# Reading the interface between a minibinder and a bacterial helix bundle

The target, a bacterial four helix bundle protein: MGEINRDIYERCVRFSEVAVAVLRKLKPDYIDRVLIVQLVRSATSVGANMMEASESVSKRDFVNRLSIALKEAKESRYWIKLLAVTHSEVESLLVESDEIVKILATIKRRYLLATQV

The starting binder, 63 residues long: DREEAIREARRILREVKRMLERGSSEEDIFRLLRKAAHIFREAGGTPEEFAELINEVFSDDDD

Predicted complex (target, then binder):
């Protein structure tokens, strides 16, 4: 596998930790707790799938894991957007989720282009 | 009754799913989620159970 910026793997693995730290500052009502459960699940999945991608032995397996991580990052971004309706405290987390989505999408596009022969 | 309340919450969640697919505004989607959450809470459901209900509805293949 070519050299991929190792910062993105670490960043994805830490994403759920960062999310939890921000979310602990909220006073969540019932629906906020529902959104938090969804967000923690999807954020954890981003890290887990990127960790698996970093250990993949084939381009196909790598792209499959990356695609799942990208889907979960987009889902995380969405749950954060809903929390942001009433909680401005999550704006930094929204920015981070958006950056992760953009980076993962760029990596996927680059890999798909590289495998067109 | 309780079973009716859960059915109504599911119905609203299916509309939320359709709104997500259409790209409706976050405020409109949040409003409907809160409505379904209120109904589910009044029926004795926990936030964790409601999160599971959301996952069930979003995995369903309905029109």
């Amino acid at each position: 596998m070519g050299e991929i910026n190792r910062d993105i793997y670490e960043r994805c693995v830490r994403f759920s930790e960062v999310a939890v730290a921000v979310l602990r500052k909220l006073k969540p009502d019932y629906i906020d707790r529902v959104l938090i459960v969804q967000l923690v699940r999807s954020a954890t999945s981003v890290g887990a799938n990127m960790m698996e991608a970093s250990e993949s032995v084939s381009k196909r397996d790598f792209v499959n894991r990356l695609s799942i991580a990208l889907k979960e990052a987009k889902e995380s971004r969405y749950w954060i957007k809903l929390l942001a309706v009433t909680h401005s405290e999550v704006e930094s987390l929204l920015v981070e989720s958006d950056e992760i989505v953009k980076i993962l999408a760029t990596i996927k596009r680059r890999y798909l282009l590289a495998t067109q022969v | 009754d309780r079973e009716e309340a859960i059915r109504e919450a599911r119905r609203i969640l299916r509309e939320v799913k359709r709104m997500l697919e259409r790209g409706s505004s976050e405020e409109d989607i949040f409003r409907l989620l809160r409505k379904a959450a209120h109904i589910f809470r009044e029926a004795g459901g926990t936030p964790e159970e409601f999160a599971e209900l959301i996952n069930e509805v979003f995995s369903d293949d309905d029109d």

The site lies on the target's helices. One stretch presents Tyr30, Ile31, Arg33, Val34, Leu35, Val37 and Gln38, and another presents Tyr78, Trp79, Lys81, Leu82 and Val85. The binder meets them mainly with its second and third helices.

Every structure and binding outcome here comes from computation, not experiment. Each mutant is made from the best binder so far, the incumbent, and compared with it.

## Around the target's Gln38 and Lys81

Problem. If we make F40I/N55S, do we lose predicted affinity?

Solution. Yes, predicted affinity falls. The binder's Phe40 only grazes target Tyr30, while its Asn55 hydrogen-bonds to target Gln38. The mutant has no reliable modelled placement. Serine may be too short for that bond, but either mutation could be responsible.

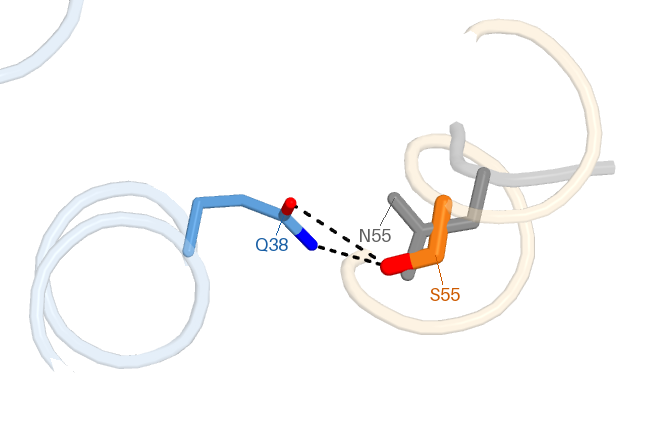
N55S beside target Gln38, with the old side chain gray, the new one orange and target residues blue. The close-ups each come from a single predicted structure, whose polar contacts are dashed; some don't hold up in repeat predictions, and the text doesn't count them.

Problem. Predict how F40Y/I54A shifts affinity.

Solution. Downward; affinity likely drops sharply. Binder Phe40 brushes target Tyr30, and binder Ile54 brushes target Val34, Gln38 and Trp79. Such light contacts hardly explain why the mutant's docking becomes uncertain. Perhaps these residues support the binder's own core.

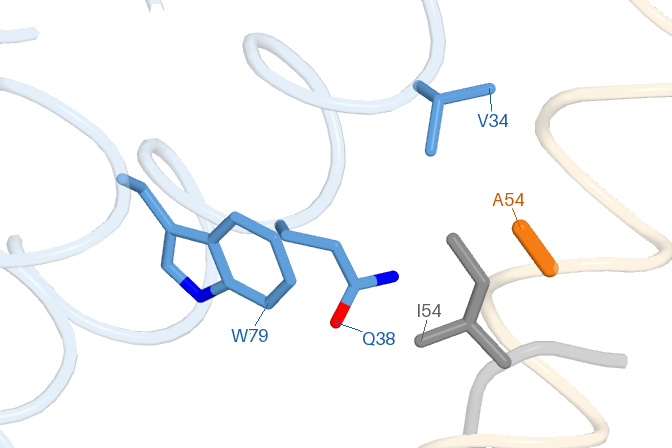
I54A with target Val34, Gln38 and Trp79.

Problem. Does the N55R mutant lose predicted affinity?

Solution. Yes, much of it. No convincing complex emerges. A long, charged arginine is probably a poor substitute for the compact amide that hydrogen-bonds to target Gln38, especially with the target's positive Arg41 nearby.

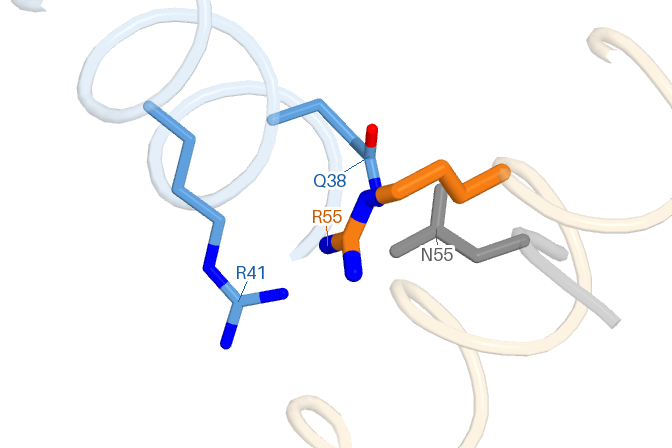
N55R with target Gln38 and Arg41.

Problem. Does E26V leave binding better or worse than the incumbent's?

Solution. Worse, by prediction. Glu26, on the binder's second helix, lies against target Lys81 and Leu82, and with valine the placement becomes doubtful. Valine lacks both the reach and the negative charge that plausibly suit a neighbouring lysine.

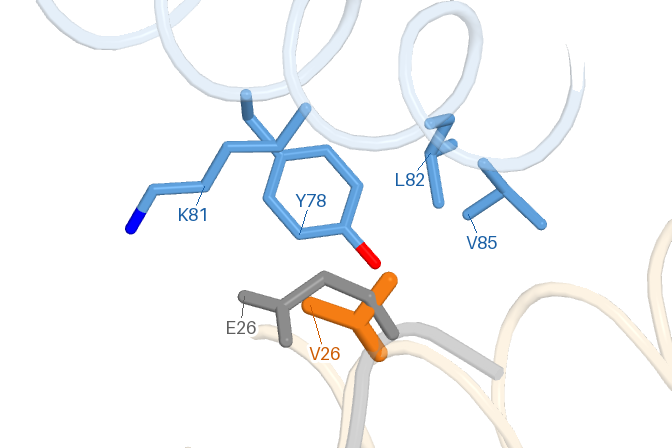
E26V with target Tyr78, Lys81, Leu82 and Val85.

## The hydrophobic face and its margins

Problem. Does F50M make a better or a worse binder?

Solution. A better binder, as modelled. Both phenylalanine and methionine pack against target Val34 from the binder's third helix, so the contacts alone do not explain the gain. Flexible methionine may fit more comfortably than a rigid ring. F50M is carried forward in the new incumbent.

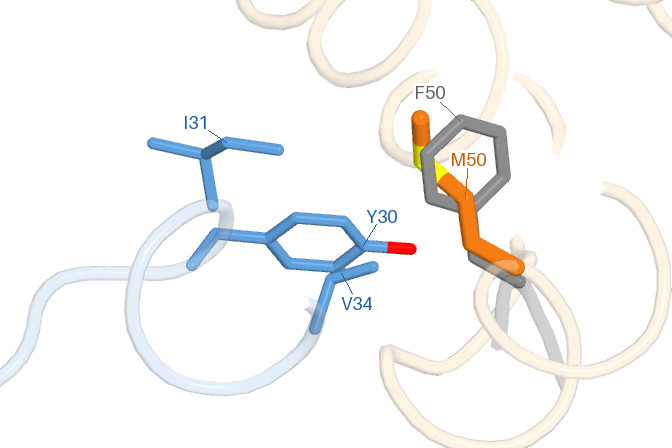
F50M with target Tyr30, Ile31 and Val34.

Problem. Is the S59I mutant a poorer binder than the incumbent?

Solution. Yes, it is predicted to be poorer. Neither serine nor isoleucine, near the end of the binder's third helix, touches the target consistently, leaving the loss unexplained by contacts.

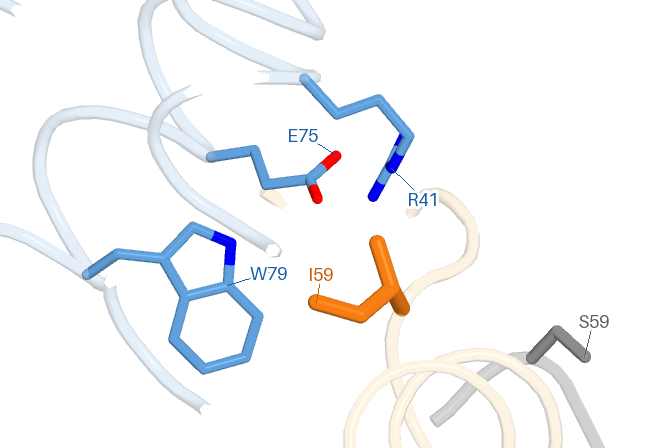
S59I near target Arg41, Glu75 and Trp79, with the old binder laid onto the new pose.

Problem. If we make F30R, do we lose affinity?

Solution. Yes, computed affinity falls. In the incumbent, Phe30 rests on target Ile31, Leu35, Val85 and Thr86. Arginine keeps the last two, forms a salt bridge with target Asp32, and hydrogen-bonds to Thr86 and the Leu82 backbone. These polar gains apparently cannot replace a flat ring on a largely nonpolar patch.

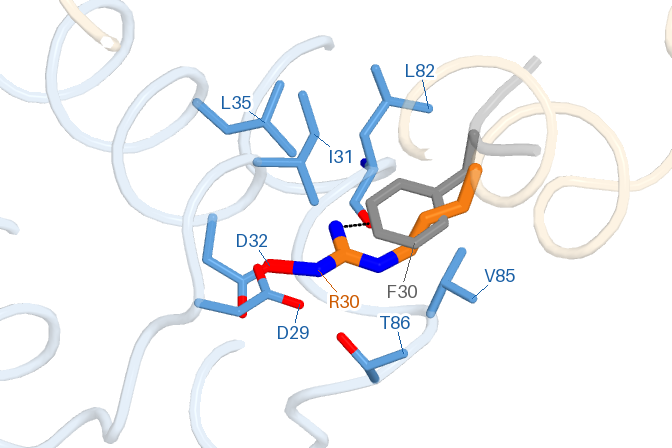
F30R with target Ile31, Asp32, Leu35, Leu82, Val85 and Thr86.

Problem. Predict the direction in which R41L shifts affinity.

Solution. Downward; a large drop is expected. The binder's Arg41 lies against target Tyr30, and the leucine mutant cannot be docked with assurance. Arginine's long chain and flat, charged tip can cover an aromatic ring in a way leucine probably cannot.

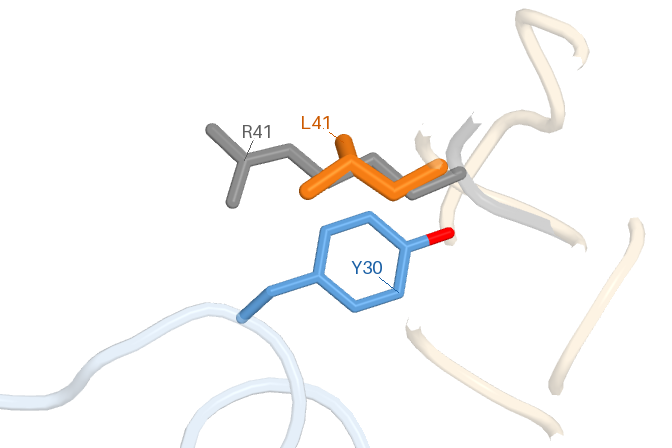
R41L beside target Tyr30, with the mutant laid onto the earlier design's pose.

Problem. Does the L33V mutant lose affinity?

Solution. Yes, heavily, according to the prediction. Binder Leu33 packs against target Ile31, whereas valine leaves the binding mode unresolved. Shorter and less suited to helices, valine may leave a gap or unsettle the second helix.

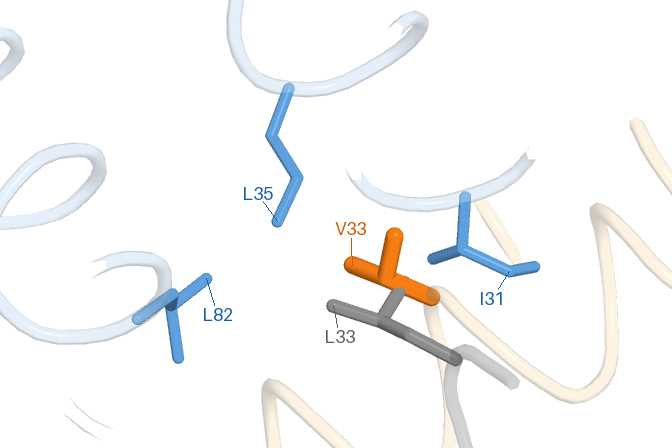
L33V with target Ile31, Leu35 and Leu82.

## Along the target's Tyr30 helix

Problem. Does P47Y/A51K leave binding better or worse?

Solution. Far worse, by prediction. On the binder's third helix, Pro47 nestles against target Tyr30, Arg33 and Val34. Binder Ala51 touches target Val37 and Gln38, and forms a backbone hydrogen bond with the latter. The mutant finds no dependable placement. Crowding is plausible, though the two enlargements cannot be judged separately.

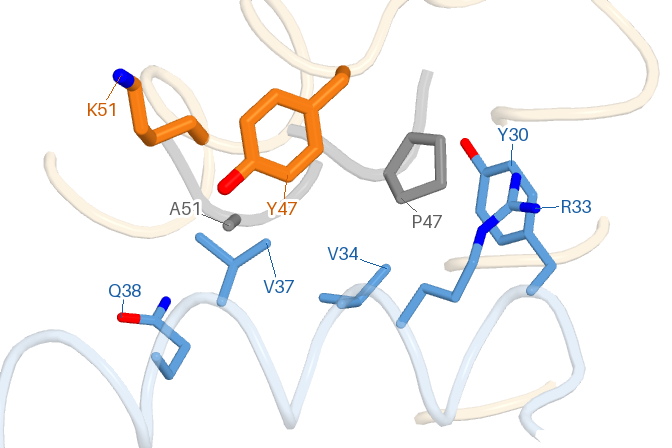
P47Y/A51K with target Tyr30, Arg33, Val34, Val37 and Gln38, the mutant laid onto the earlier design's pose.

Problem. Does A51P make a better or a worse binder?

Solution. A much worse binder, as computed. The complex is again uncertain. Proline has no backbone amide hydrogen and tends to distort a helix, which could disturb alanine's close approach to target Val37 and Gln38.

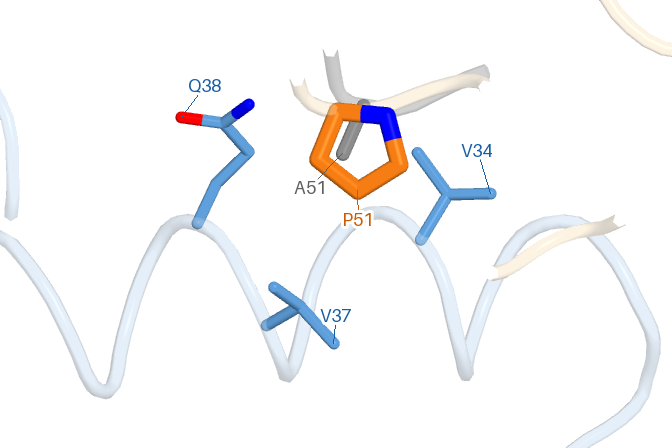
A51P with target Val34, Val37 and Gln38.

Problem. Is the A37F mutant a poorer binder than the incumbent?

Solution. Yes, far poorer in the prediction. Binder Ala37 tucks its methyl against target Tyr30 and Ile31. Phenylalanine yields no trustworthy arrangement, probably because there is no room for a ring.

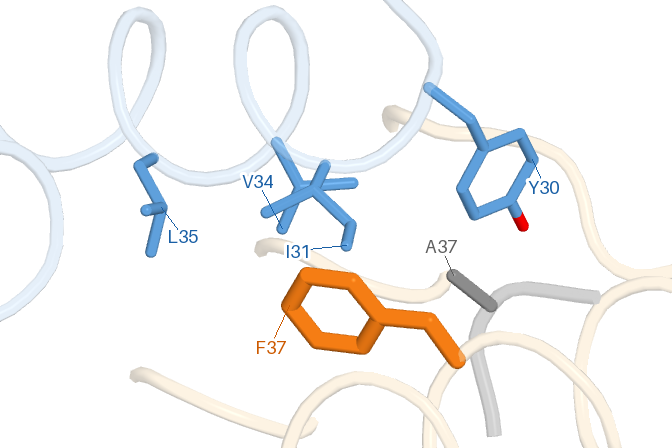
A37F with target Tyr30, Ile31, Val34 and Leu35.

## Across both target helices

Problem. If we make F30H, do we lose affinity?

Solution. No, predicted affinity stays about the same. Of phenylalanine's four target partners, histidine keeps only Val85, so the contacts do not account for the tie. Set beside arginine, it suggests that a flat ring suits this position. The incumbent keeps Phe30.

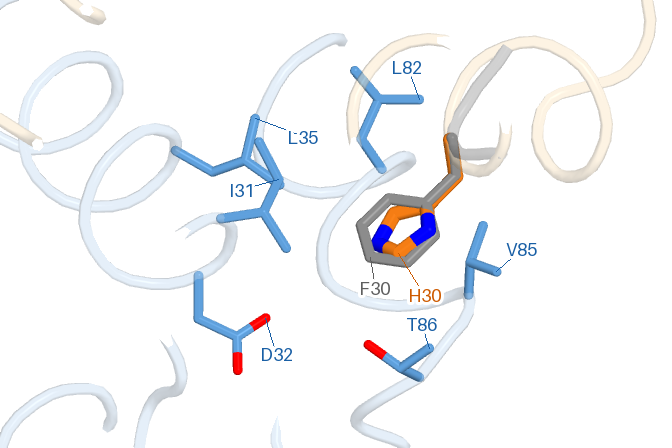
F30H with target Ile31, Leu35, Val85 and Thr86.

Problem. Predict how E26Q/L33F shifts affinity.

Solution. Downward; affinity likely drops steeply. The mutations remove the charge beside target Lys81 and enlarge the side chain against target Ile31, and no clear docking results. Either could be the cause, since both positions also fare poorly with valine.

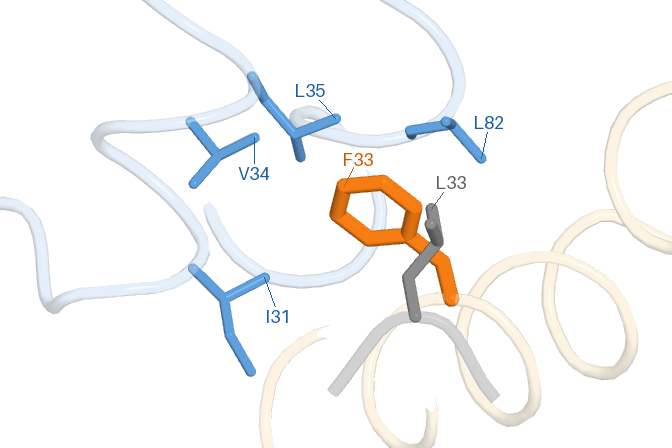
L33F with target Ile31, Val34, Leu35 and Leu82.

Problem. Does the R41Y/P47S mutant lose affinity?

Solution. Yes, a large loss is predicted. Binder Arg41 and Pro47 both lie against target Tyr30, with Pro47 also meeting target Arg33 and Val34. The mutant's placement is unreliable. Disrupted packing around the target's tyrosine is plausible, but neither mutation is isolated.

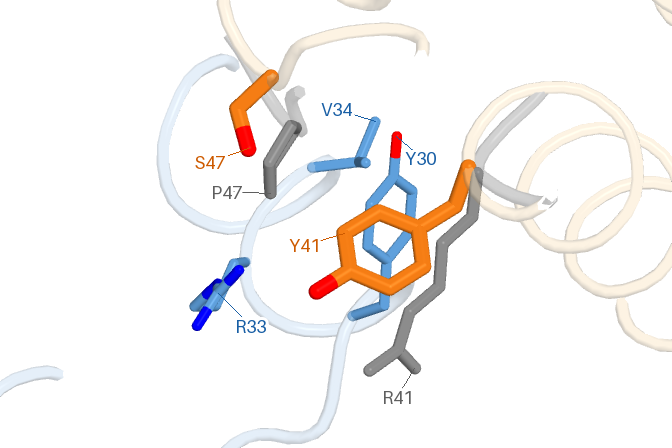
R41Y/P47S with target Tyr30, Arg33 and Val34, the mutant laid onto the earlier design's pose.

Problem. Does F30Q/N55S leave binding better or worse?

Solution. Much worse, as modelled. Binder Gln30 keeps target Val85 and hydrogen-bonds to the target's Leu82 backbone, but gives up Ile31, Leu35 and Thr86. Binder Ser55 loses the hydrogen bond to target Gln38, merely skimming it and target Arg41. Both changes may contribute.

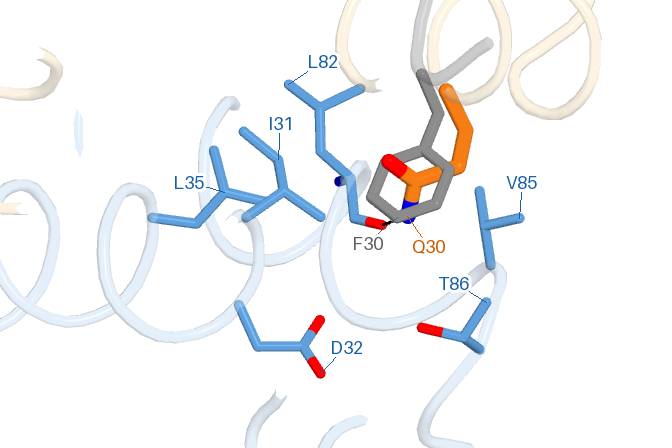
F30Q with target Ile31, Leu35, Leu82, Val85 and Thr86.

Problem. Does L20I/E21D make a better or a worse binder?

Solution. A far better binder, by prediction. On the binder's first helix, Ile20 packs against target Tyr78 just as leucine does, and neither Glu21 nor Asp21 makes a lasting target contact. The contacts do not explain the gain, and neither mutation can be credited alone. Both are carried forward.

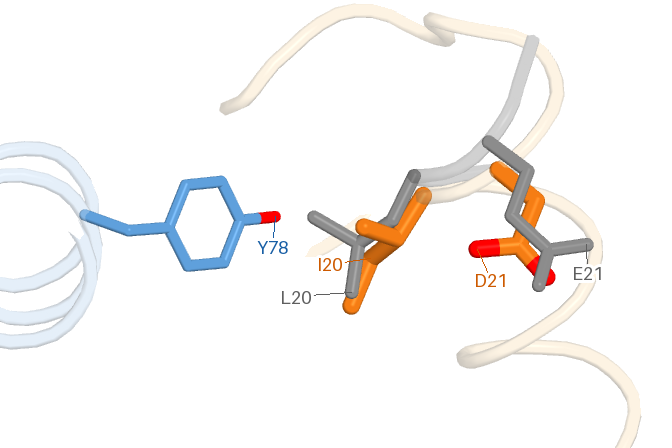
L20I/E21D beside target Tyr78.

## What the target asks of a binder

The best design carries L20I/E21D/F50M: DREEAIREARRILREVKRMIDRGSSEEDIFRLLRKAAHIFREAGGTPEEMAELINEVFSDDDD

It is predicted to bind far better than the starting binder, with a confidently modelled interface.

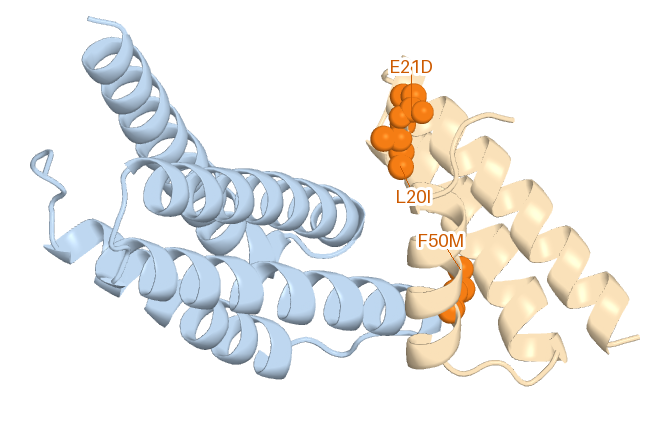
The final complex, with the target pale blue, the binder pale orange and side chains that differ from the start as orange spheres.

Around target Tyr30 and Ile31, the predictions favor a small Ala37, a medium-sized Leu33 and a long Arg41 on the binder. They retain binder Pro47 and the loop whose Gly45 and Thr46 backbones hydrogen-bond to that tyrosine. Binder Arg34 also forms a salt bridge with target Asp29 in the final model. Against target Val34 they prefer methionine to phenylalanine at binder position 50, and at target Gln38 they favor the binder's compact Ala51 and hydrogen-bonding Asn55.

Toward the other target helix, they favor a ring, phenylalanine or histidine, at binder position 30 against Val85, and glutamate at position 26 beside Lys81. Binder Ile20, favored together with Asp21, covers target Tyr78, while the untested Ile29 and Phe58 meet target Leu82 and Trp79.

The predictions argue against bulk at binder position 37, proline at 51, arginine at 55, isoleucine at 59, and trading the ring at 30 for a flexible polar side chain, even one that adds hydrogen bonds.